# Side-chain swaps in a helical minibinder against THEM4

The chosen site on the acyl-coenzyme A thioesterase THEM4 mixes hydrophobic side chains with charged groups and exposed backbone, spread over strands, loops and a helix. A binder must cover the nonpolar surface without stranding the polar groups beside it.

Target sequence: MPENGHRHCLLCGDLNSGSFGLKFTPHDDGGVRAVFHGHEGLQGYDGILHGGVIASLLDSAMTHCLFKKGVKAVTADLNVRYKHSIPCGEQVDVQAWLVKCHPPLYCLKASLLLGGRTMAHGEARFMHMQEGDARVFGEASNDSSKKNLTPEIQPKEKP

Starting binder: DPEEDLREFVEFLLERIEDVRENGDEDDEDTRAKLRFLYRQLYRLLVNNGKYREARAVEAKLAA

In silico complex, binder last:
């Protein structure tokens, strides 16, 4: 995907100084993985990673799984199961993979792991997004300056 | 099971369409845009899976 539209994304945007800076790499059979470093600024209850942050990590991973497959999509629903609380300063792995594929619809799953143990997991449905669709279904800011959500800018060769 | 997965996705889209119709005002442009988007996704899903008769019925909704 030359341009995925996430330059200012809280999770992965390189133009957002407050971004988590997630970098997704291939993992397993067609899935993706990233490492996330938590900190006290992301706590919900004292010392515990906020459940909303967990949900955002899972959604980001699933979204990026589709980006790696050349699919730009909007999250249509998201279901999260929280199995164990996560101390807010831990290093965790988030992984996602495609489960069902009937374009323009996709079902993905994701897991958040601490030391190899699944701490939370999610499942979501995604719908392929064409130019202009973001303002209809997504929560995007109606940024009309981003007319081409499938730009031809390639990642640099070094990655 | 491909046929079961297809059925589940069709049902999902139909539920979302019904939800938008029940909770929205069809005279409202935002509601109409959501319905067009959802019907387009349903149309594409049906065509991609050889359900052409069903896709033709959905096509009428897109033209409206």

The binder had 64 residues, and all higher residue numbers below belong to the target. Nothing was measured experimentally: structures were predicted, and every effect was judged from the modelled interface. Each mutant was built on, and compared with, the best design so far, called the baseline.

## The strand face and the rim

The first mutant had methionine in place of Phe9 and tryptophan in place of Ala33. Phe9 had packed against the target's Lys100, His102, Leu105, Tyr106 and Arg125, while Ala33 grazed Val136. The swaps were predicted to destabilize the complex and were dropped. Met9 no longer reached Tyr106 or Arg125, Trp33 lay against Arg135, and the binder shifted, losing contacts with Val136, Phe137 and Gln130. Methionine may have filled the ring's space poorly, though the bulky tryptophan could also have displaced the binder.

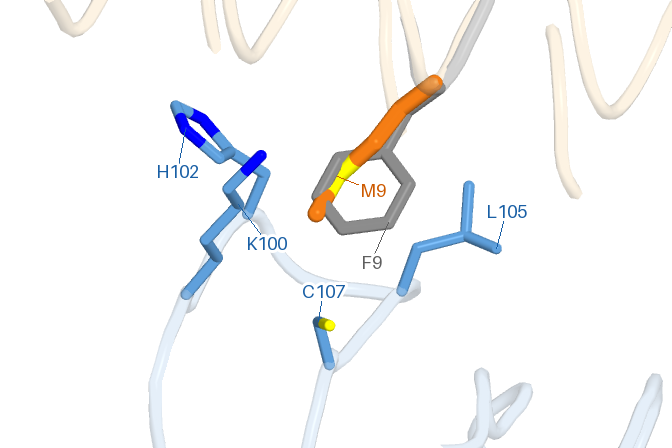
Methionine in place of Phe9 near Lys100, His102, Leu105 and Cys107, with the old side chain gray, the new one orange and target residues blue. Here and below, any dashes link polar atoms that lie close in one sampled model; only those that persist from model to model count as bonds in the text.

Leucine in place of Pro2, which brushed His102, came with isoleucine in place of Arg44, which packed on Pro104 and His128 and hydrogen-bonded to the latter. This mutant was expected to bind about as tightly as the baseline and was not kept. Leu2 packed on His102, and Ile44 retained only Pro104, so a gain may have offset a loss.

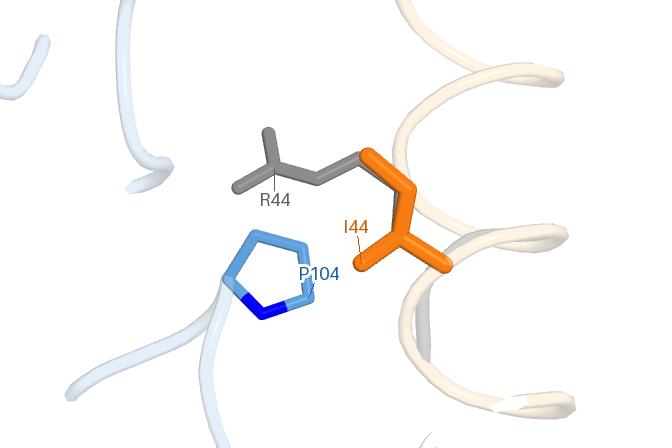
Isoleucine in place of Arg44, beside the target's Pro104.

Another mutant had phenylalanine in place of Leu6, which skimmed His102, and glutamate in place of Arg44, the partner of Pro104 and His128. Its predicted binding outperformed the baseline, which it replaced. Phe6 still touched His102 only lightly, while Glu44 kept the Pro104 packing and hydrogen-bonded to Gln130. That bond offered a plausible explanation, although neither swap was tested alone.

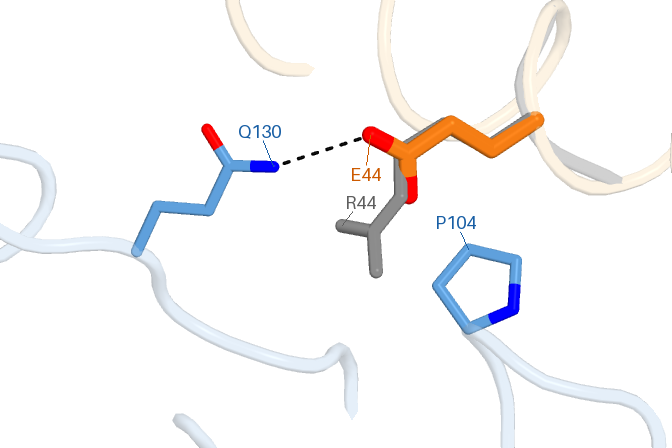
Glutamate in place of Arg44, with the target's Pro104 and Gln130.

Glycine in place of Asp30, which grazed Ser141, was paired with histidine in place of Tyr52, which had no steady target contact. The modelled stability of the complex was essentially unchanged, and the baseline stood. Gly30 brushed Glu139 and His52 found no lasting partner, suggesting that both positions were too peripheral to matter much.

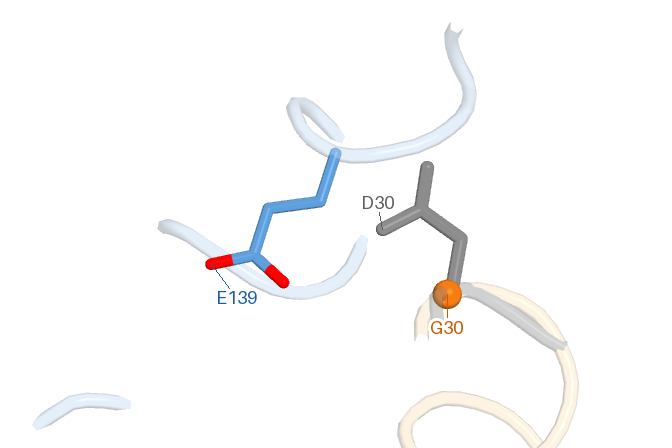
Glycine in place of Asp30, near the target's Glu139.

Next came methionine in place of Arg16, which hydrogen-bonded to the Ala76 backbone, and leucine in place of Lys34, which rested on Val136. The mutant was predicted to bind more tightly and became the baseline. Met16 traded the hydrogen bond for packing on Met127, and Leu34 stayed on Val136. Both swaps set an uncharged, hydrophobic side chain against a nonpolar partner, and either or both may have helped.

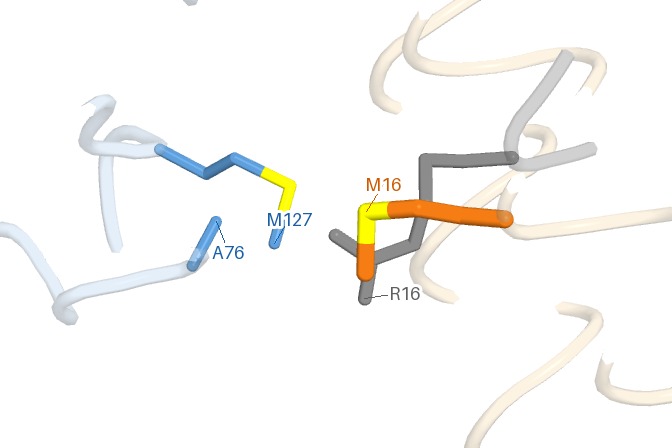
Methionine in place of Arg16, with the target's Ala76 and Met127.

Arginine in place of Phe9 was combined with leucine in place of Glu44. Phe9 had lain among Lys100, His102, Leu105, Tyr106, Cys107 and Arg125, and Glu44 had engaged Pro104 and Gln130. Computed binding fell far below the baseline, and the pair was discarded. No reliable pose emerged, so new contacts could not be read. A positive charge between Lys100 and Arg125 was probably unwelcome, and leucine could not hydrogen-bond to Gln130.

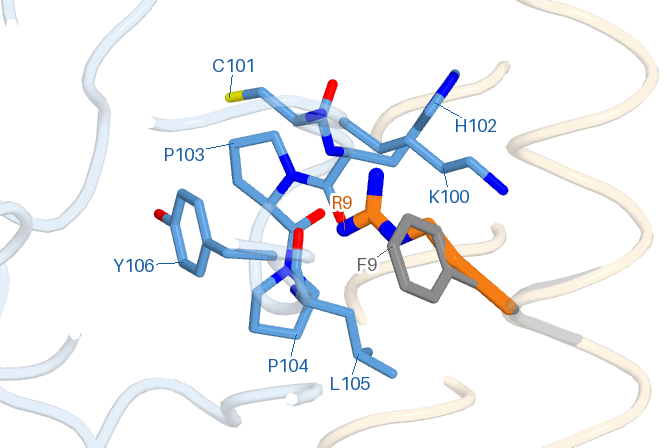
Arginine in place of Phe9, overlaid on the earlier pose beside the target stretch from Lys100 to Tyr106.

Asparagine in place of Phe9, in the same pocket, accompanied glutamate in place of Arg40, which packed on Gln130 and formed a salt bridge with Asp133. These swaps were predicted to destabilize the complex severely and were rejected. The binding geometry was again uncertain. A small amide would probably underfill the pocket, and glutamate would be expected to repel Asp133.

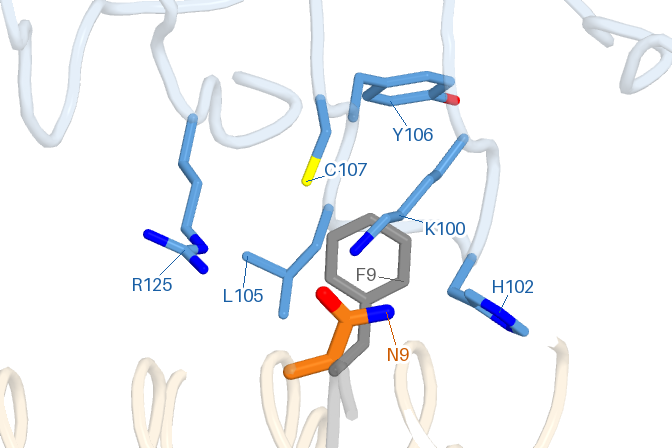
Asparagine in place of Phe9, with the target's Lys100, His102, Leu105, Tyr106, Cys107 and Arg125.

## The proline loop and its surroundings

One mutant carried threonine in place of Ala33, at the edge of Val136, and isoleucine in place of Asn48, which hydrogen-bonded to the Pro103 backbone. It was expected to bind less tightly than the baseline and was set aside. Thr33 packed on Val136 as Leu34 lost that contact, and Arg40 gained a hydrogen bond to Gln130. Ile48 packed on Pro103, but nonpolar contact may have been a poor substitute for the backbone bond.

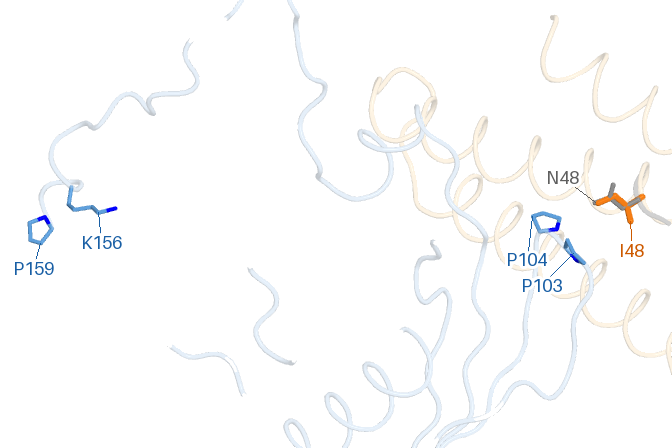
Isoleucine in place of Asn48, near the target's Pro103 and Pro104.

Methionine in place of Arg40 and aspartate in place of Asn48 altered the partners of Gln130 and Asp133 and of the Pro103 backbone, respectively. Predicted binding greatly underperformed the baseline, which was retained. The binder could not be placed with confidence. Methionine cannot form a salt bridge, and aspartate cannot donate a hydrogen bond to a backbone carbonyl, so two polar links were probably lost together.

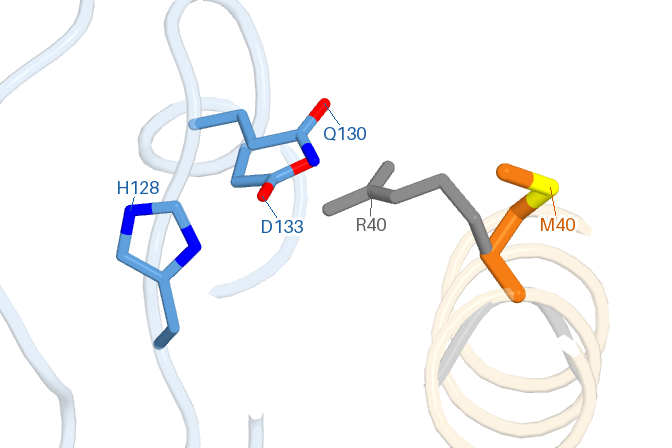
Methionine in place of Arg40, overlaid on the earlier pose near the target's His128, Gln130 and Asp133.

Aspartate in place of Asn48, the Pro103 partner, was also tried with aspartate in place of Glu8, which formed a salt bridge with Lys100. The modelled complex was strongly destabilized, and neither swap was kept. Asp8 maintained the bridge and packed on Lys100, but Asp48 left Pro103 and merely brushed His102. The binder shifted, and Leu34 lost Val136. With the bridge intact, position 48 was the likelier cause.

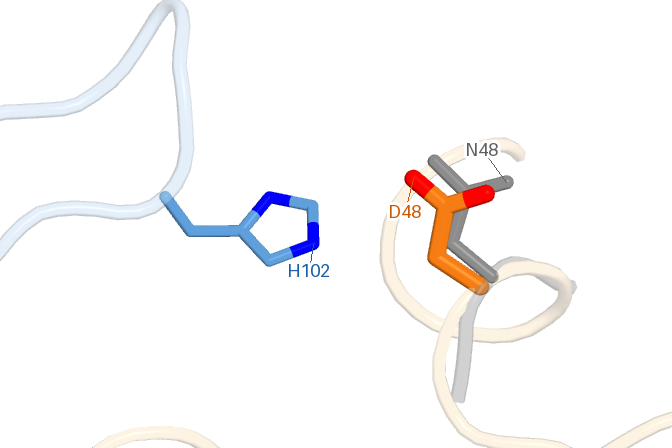
Aspartate in place of Asn48, near the target's His102.

Glutamine in place of Glu8, the Lys100 partner, was joined by glutamine in place of Leu13, which packed on Leu105. This mutant was predicted to bind much less tightly and was abandoned. Gln8 reduced the salt bridge to a hydrogen bond, and Gln13 stayed on Leu105 while Phe12 lost it. Weaker charge pairing and a polar amide on a hydrophobic surface may both have contributed.

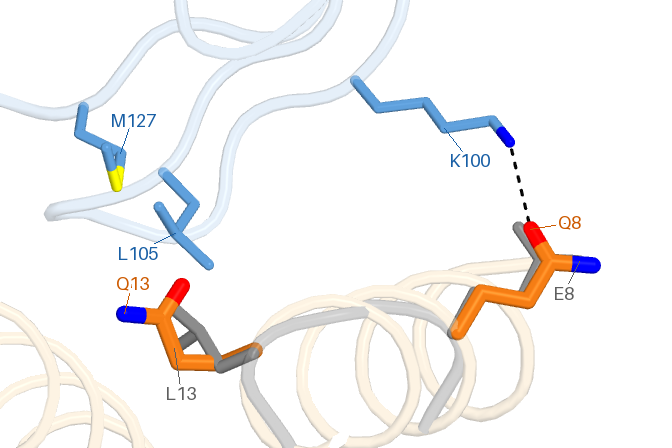
Glutamines in place of Glu8 and Leu13, with the target's Lys100, Leu105 and Met127.

Leucine in place of Arg40, which engaged Gln130 and Asp133, came with asparagine in place of Gln41, which packed on Pro104 and Met127 and hydrogen-bonded to the His128 backbone. Computed binding underperformed the baseline, and the swaps were dropped. Leu40 only skimmed Gln130, Asn148 and Leu149, and Leu34 lost Val136. Asn41 kept its packing but seemed too short to reach the backbone. Losing that bond and the salt bridge probably explained the decline.

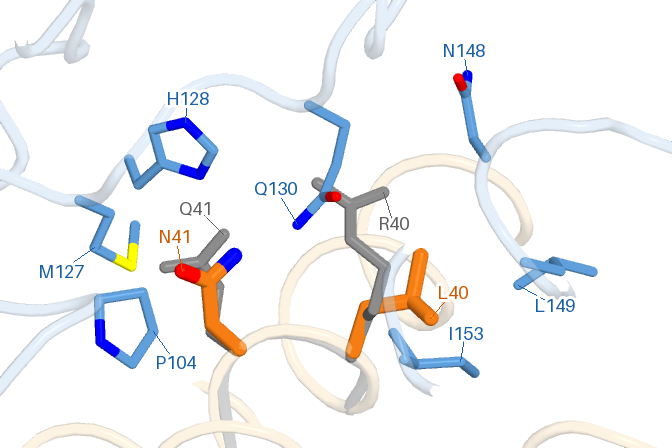
Leucine in place of Arg40 and asparagine in place of Gln41, near the target's Pro104, Met127, His128 and Gln130.

Tryptophan in place of Phe12, which covered Ala76, Asp77, Leu105 and Arg125, was paired with glutamine in place of Asn48, the Pro103 partner. The pair was predicted to destabilize the complex and was not carried forward. Trp12 kept the old contacts, reached Met127 and hydrogen-bonded to Asp77, whereas Gln48 scarcely touched Pro103. The longer amide may have misplaced its donor group, outweighing any benefit from the larger ring.

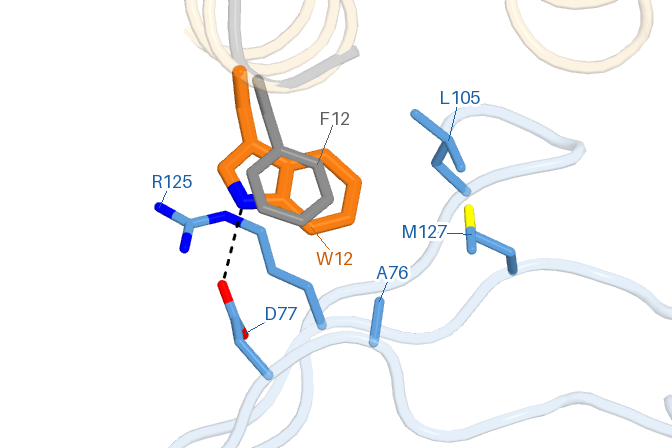
Tryptophan in place of Phe12, with the target's Ala76, Asp77, Leu105, Arg125 and Met127.

## The target helix and neighbouring surfaces

A further mutant had leucine in place of both Phe37 and Arg40. Phe37 had spanned Met127, Asp133, Val136 and Phe137, and Arg40 had engaged Gln130 and Asp133. It was expected to bind far less tightly than the baseline and was rejected. Leu37 packed on Met129 instead, and Leu40 had no steady partner. Leu34 lost Val136, and Asp5 lost its salt bridge with Lys100. The binder had apparently released the target helix.

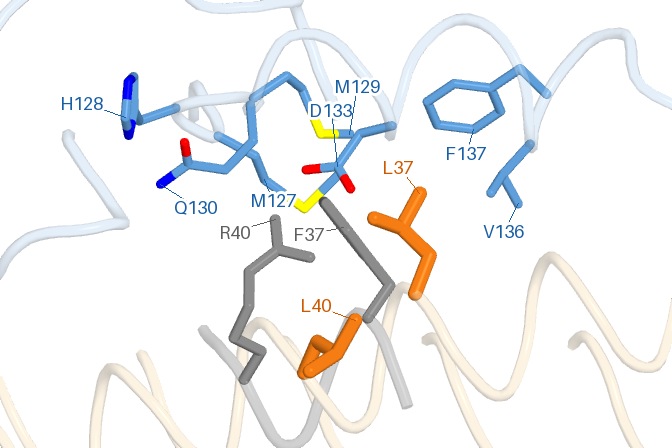
Leucines in place of Phe37 and Arg40, near the target's Met127, Met129, Asp133, Val136 and Phe137.

Asparagine in place of Pro2, whose backbone hydrogen-bonded to His102 in this baseline, accompanied glutamate in place of Asn48, the Pro103 partner. Predicted binding fell well short of the baseline, which stayed. Asn2 preserved its backbone bond, but Glu48 only grazed Pro103. As with aspartate, a carboxylate in the position of a hydrogen-bond donor was the probable cause.

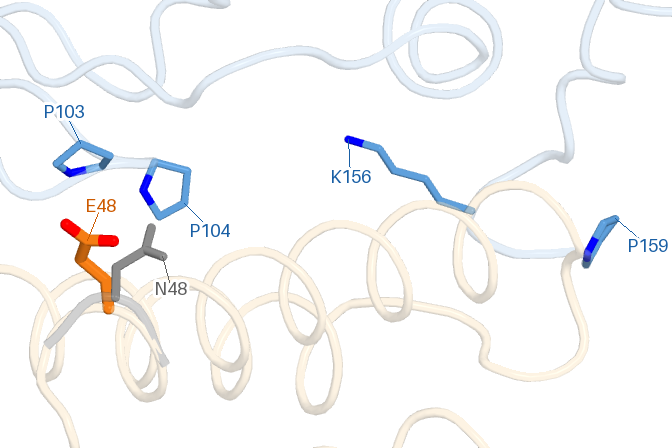
Glutamate in place of Asn48, near the target's Pro103 and Pro104.

Methionine in place of Leu34, on Val136, was combined with arginine in place of Phe37, on the patch formed by Met127, Asp133, Val136 and Phe137. The modelled complex was greatly destabilized, and the pair was discarded. Met34 made no steady contact, while Arg37 took over the Asp133 salt bridge from Arg40. Phe12 lost Leu105, and Glu44 lost its bond to Gln130. Hydrophobic packing seemed to have been surrendered for a bridge that already existed.

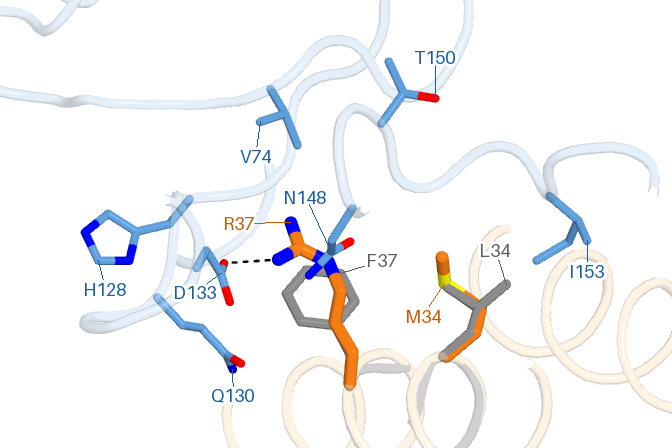
Arginine in place of Phe37 and methionine in place of Leu34, with target residues including His128, Gln130 and Asp133.

Asparagine in place of Asp5, which packed and formed a salt bridge with Lys100, came with histidine in place of Phe12, which covered Ala76, Asp77, Leu105 and Arg125. The mutant was predicted to bind much less tightly and was not kept. No dependable pose was obtained. The missing charge and the smaller, more polar ring could each have loosened the binder's first helix.

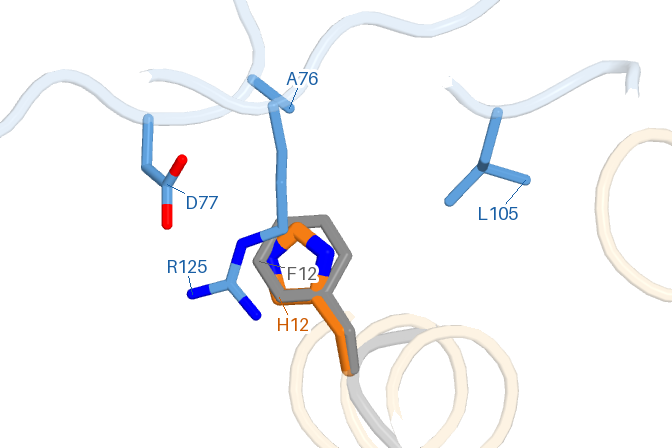
Histidine in place of Phe12, overlaid on the earlier pose with the target's Ala76, Asp77, Leu105 and Arg125.

Isoleucine in place of Phe37, which stretched from Met127 to the target helix, was paired with tyrosine in place of Leu38, which packed on Met127. Computed binding underperformed the baseline, which was retained. Ile37 kept Asp133 and Val136 but lost Met127 and Phe137. Tyr38 stayed on Met127 and Ala33 gained Val136, while Met16 lost Met127 and Phe12 lost Leu105. Isoleucine probably lacked the ring's reach, and tyrosine may have crowded its neighbours.

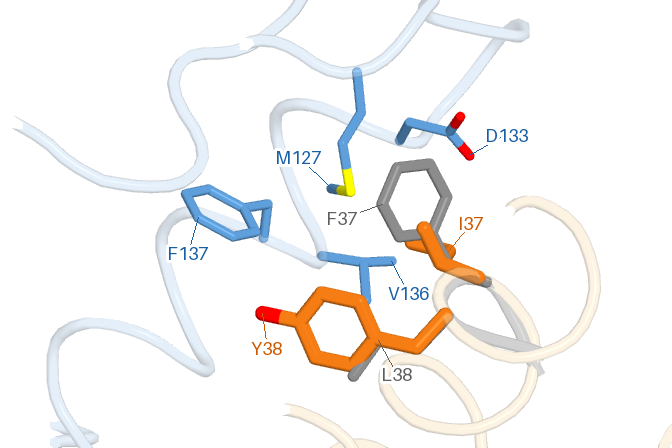
Isoleucine in place of Phe37 and tyrosine in place of Leu38, with the target's Met127, Asp133, Val136 and Phe137.

## The whole interface

The best design had phenylalanine in place of Leu6, methionine in place of Arg16, leucine in place of Lys34 and glutamate in place of Arg44. Its interface was confidently modelled, and it was predicted to bind more tightly than the starting binder.

Final binder: DPEEDFREFVEFLLEMIEDVRENGDEDDEDTRALLRFLYRQLYELLVNNGKYREARAVEAKLAA

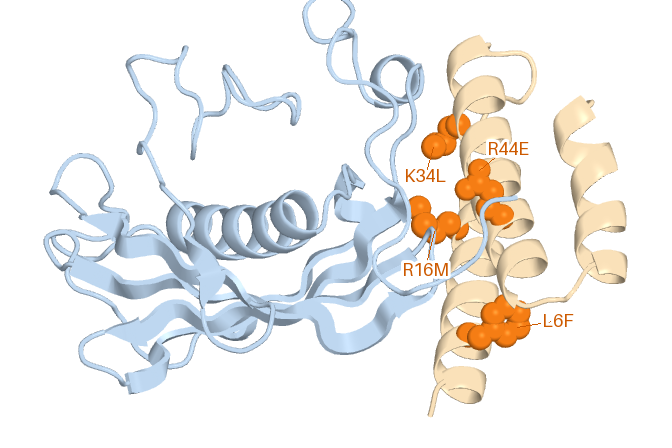
The final complex, with the target pale blue, the binder pale orange and the side chains that differ from the start as orange spheres.

Because swaps came in pairs, preferences at single positions remained inferences. The predictions favored a binder with phenylalanine at position 9 between the target's Lys100 and Arg125, at 12 over Ala76 and Leu105, and at 37 across Met127, Val136 and Phe137. Around these rings they favored hydrophobic side chains: Leu13 on Leu105, Met16 and Leu38 on Met127, and Leu34 on Val136.

At the polar edges, the predictions favored acids at positions 5 and 8 for Lys100, arginine at 40 for Asp133, and glutamate at 44 for Gln130. Amides of the appropriate length suited the exposed target backbone, with Gln41 reaching His128 and Asn48 reaching Pro103. They disfavored smaller or polar replacements for the three rings, loss of the salt bridges, and every alternative tried at position 48, especially the acids.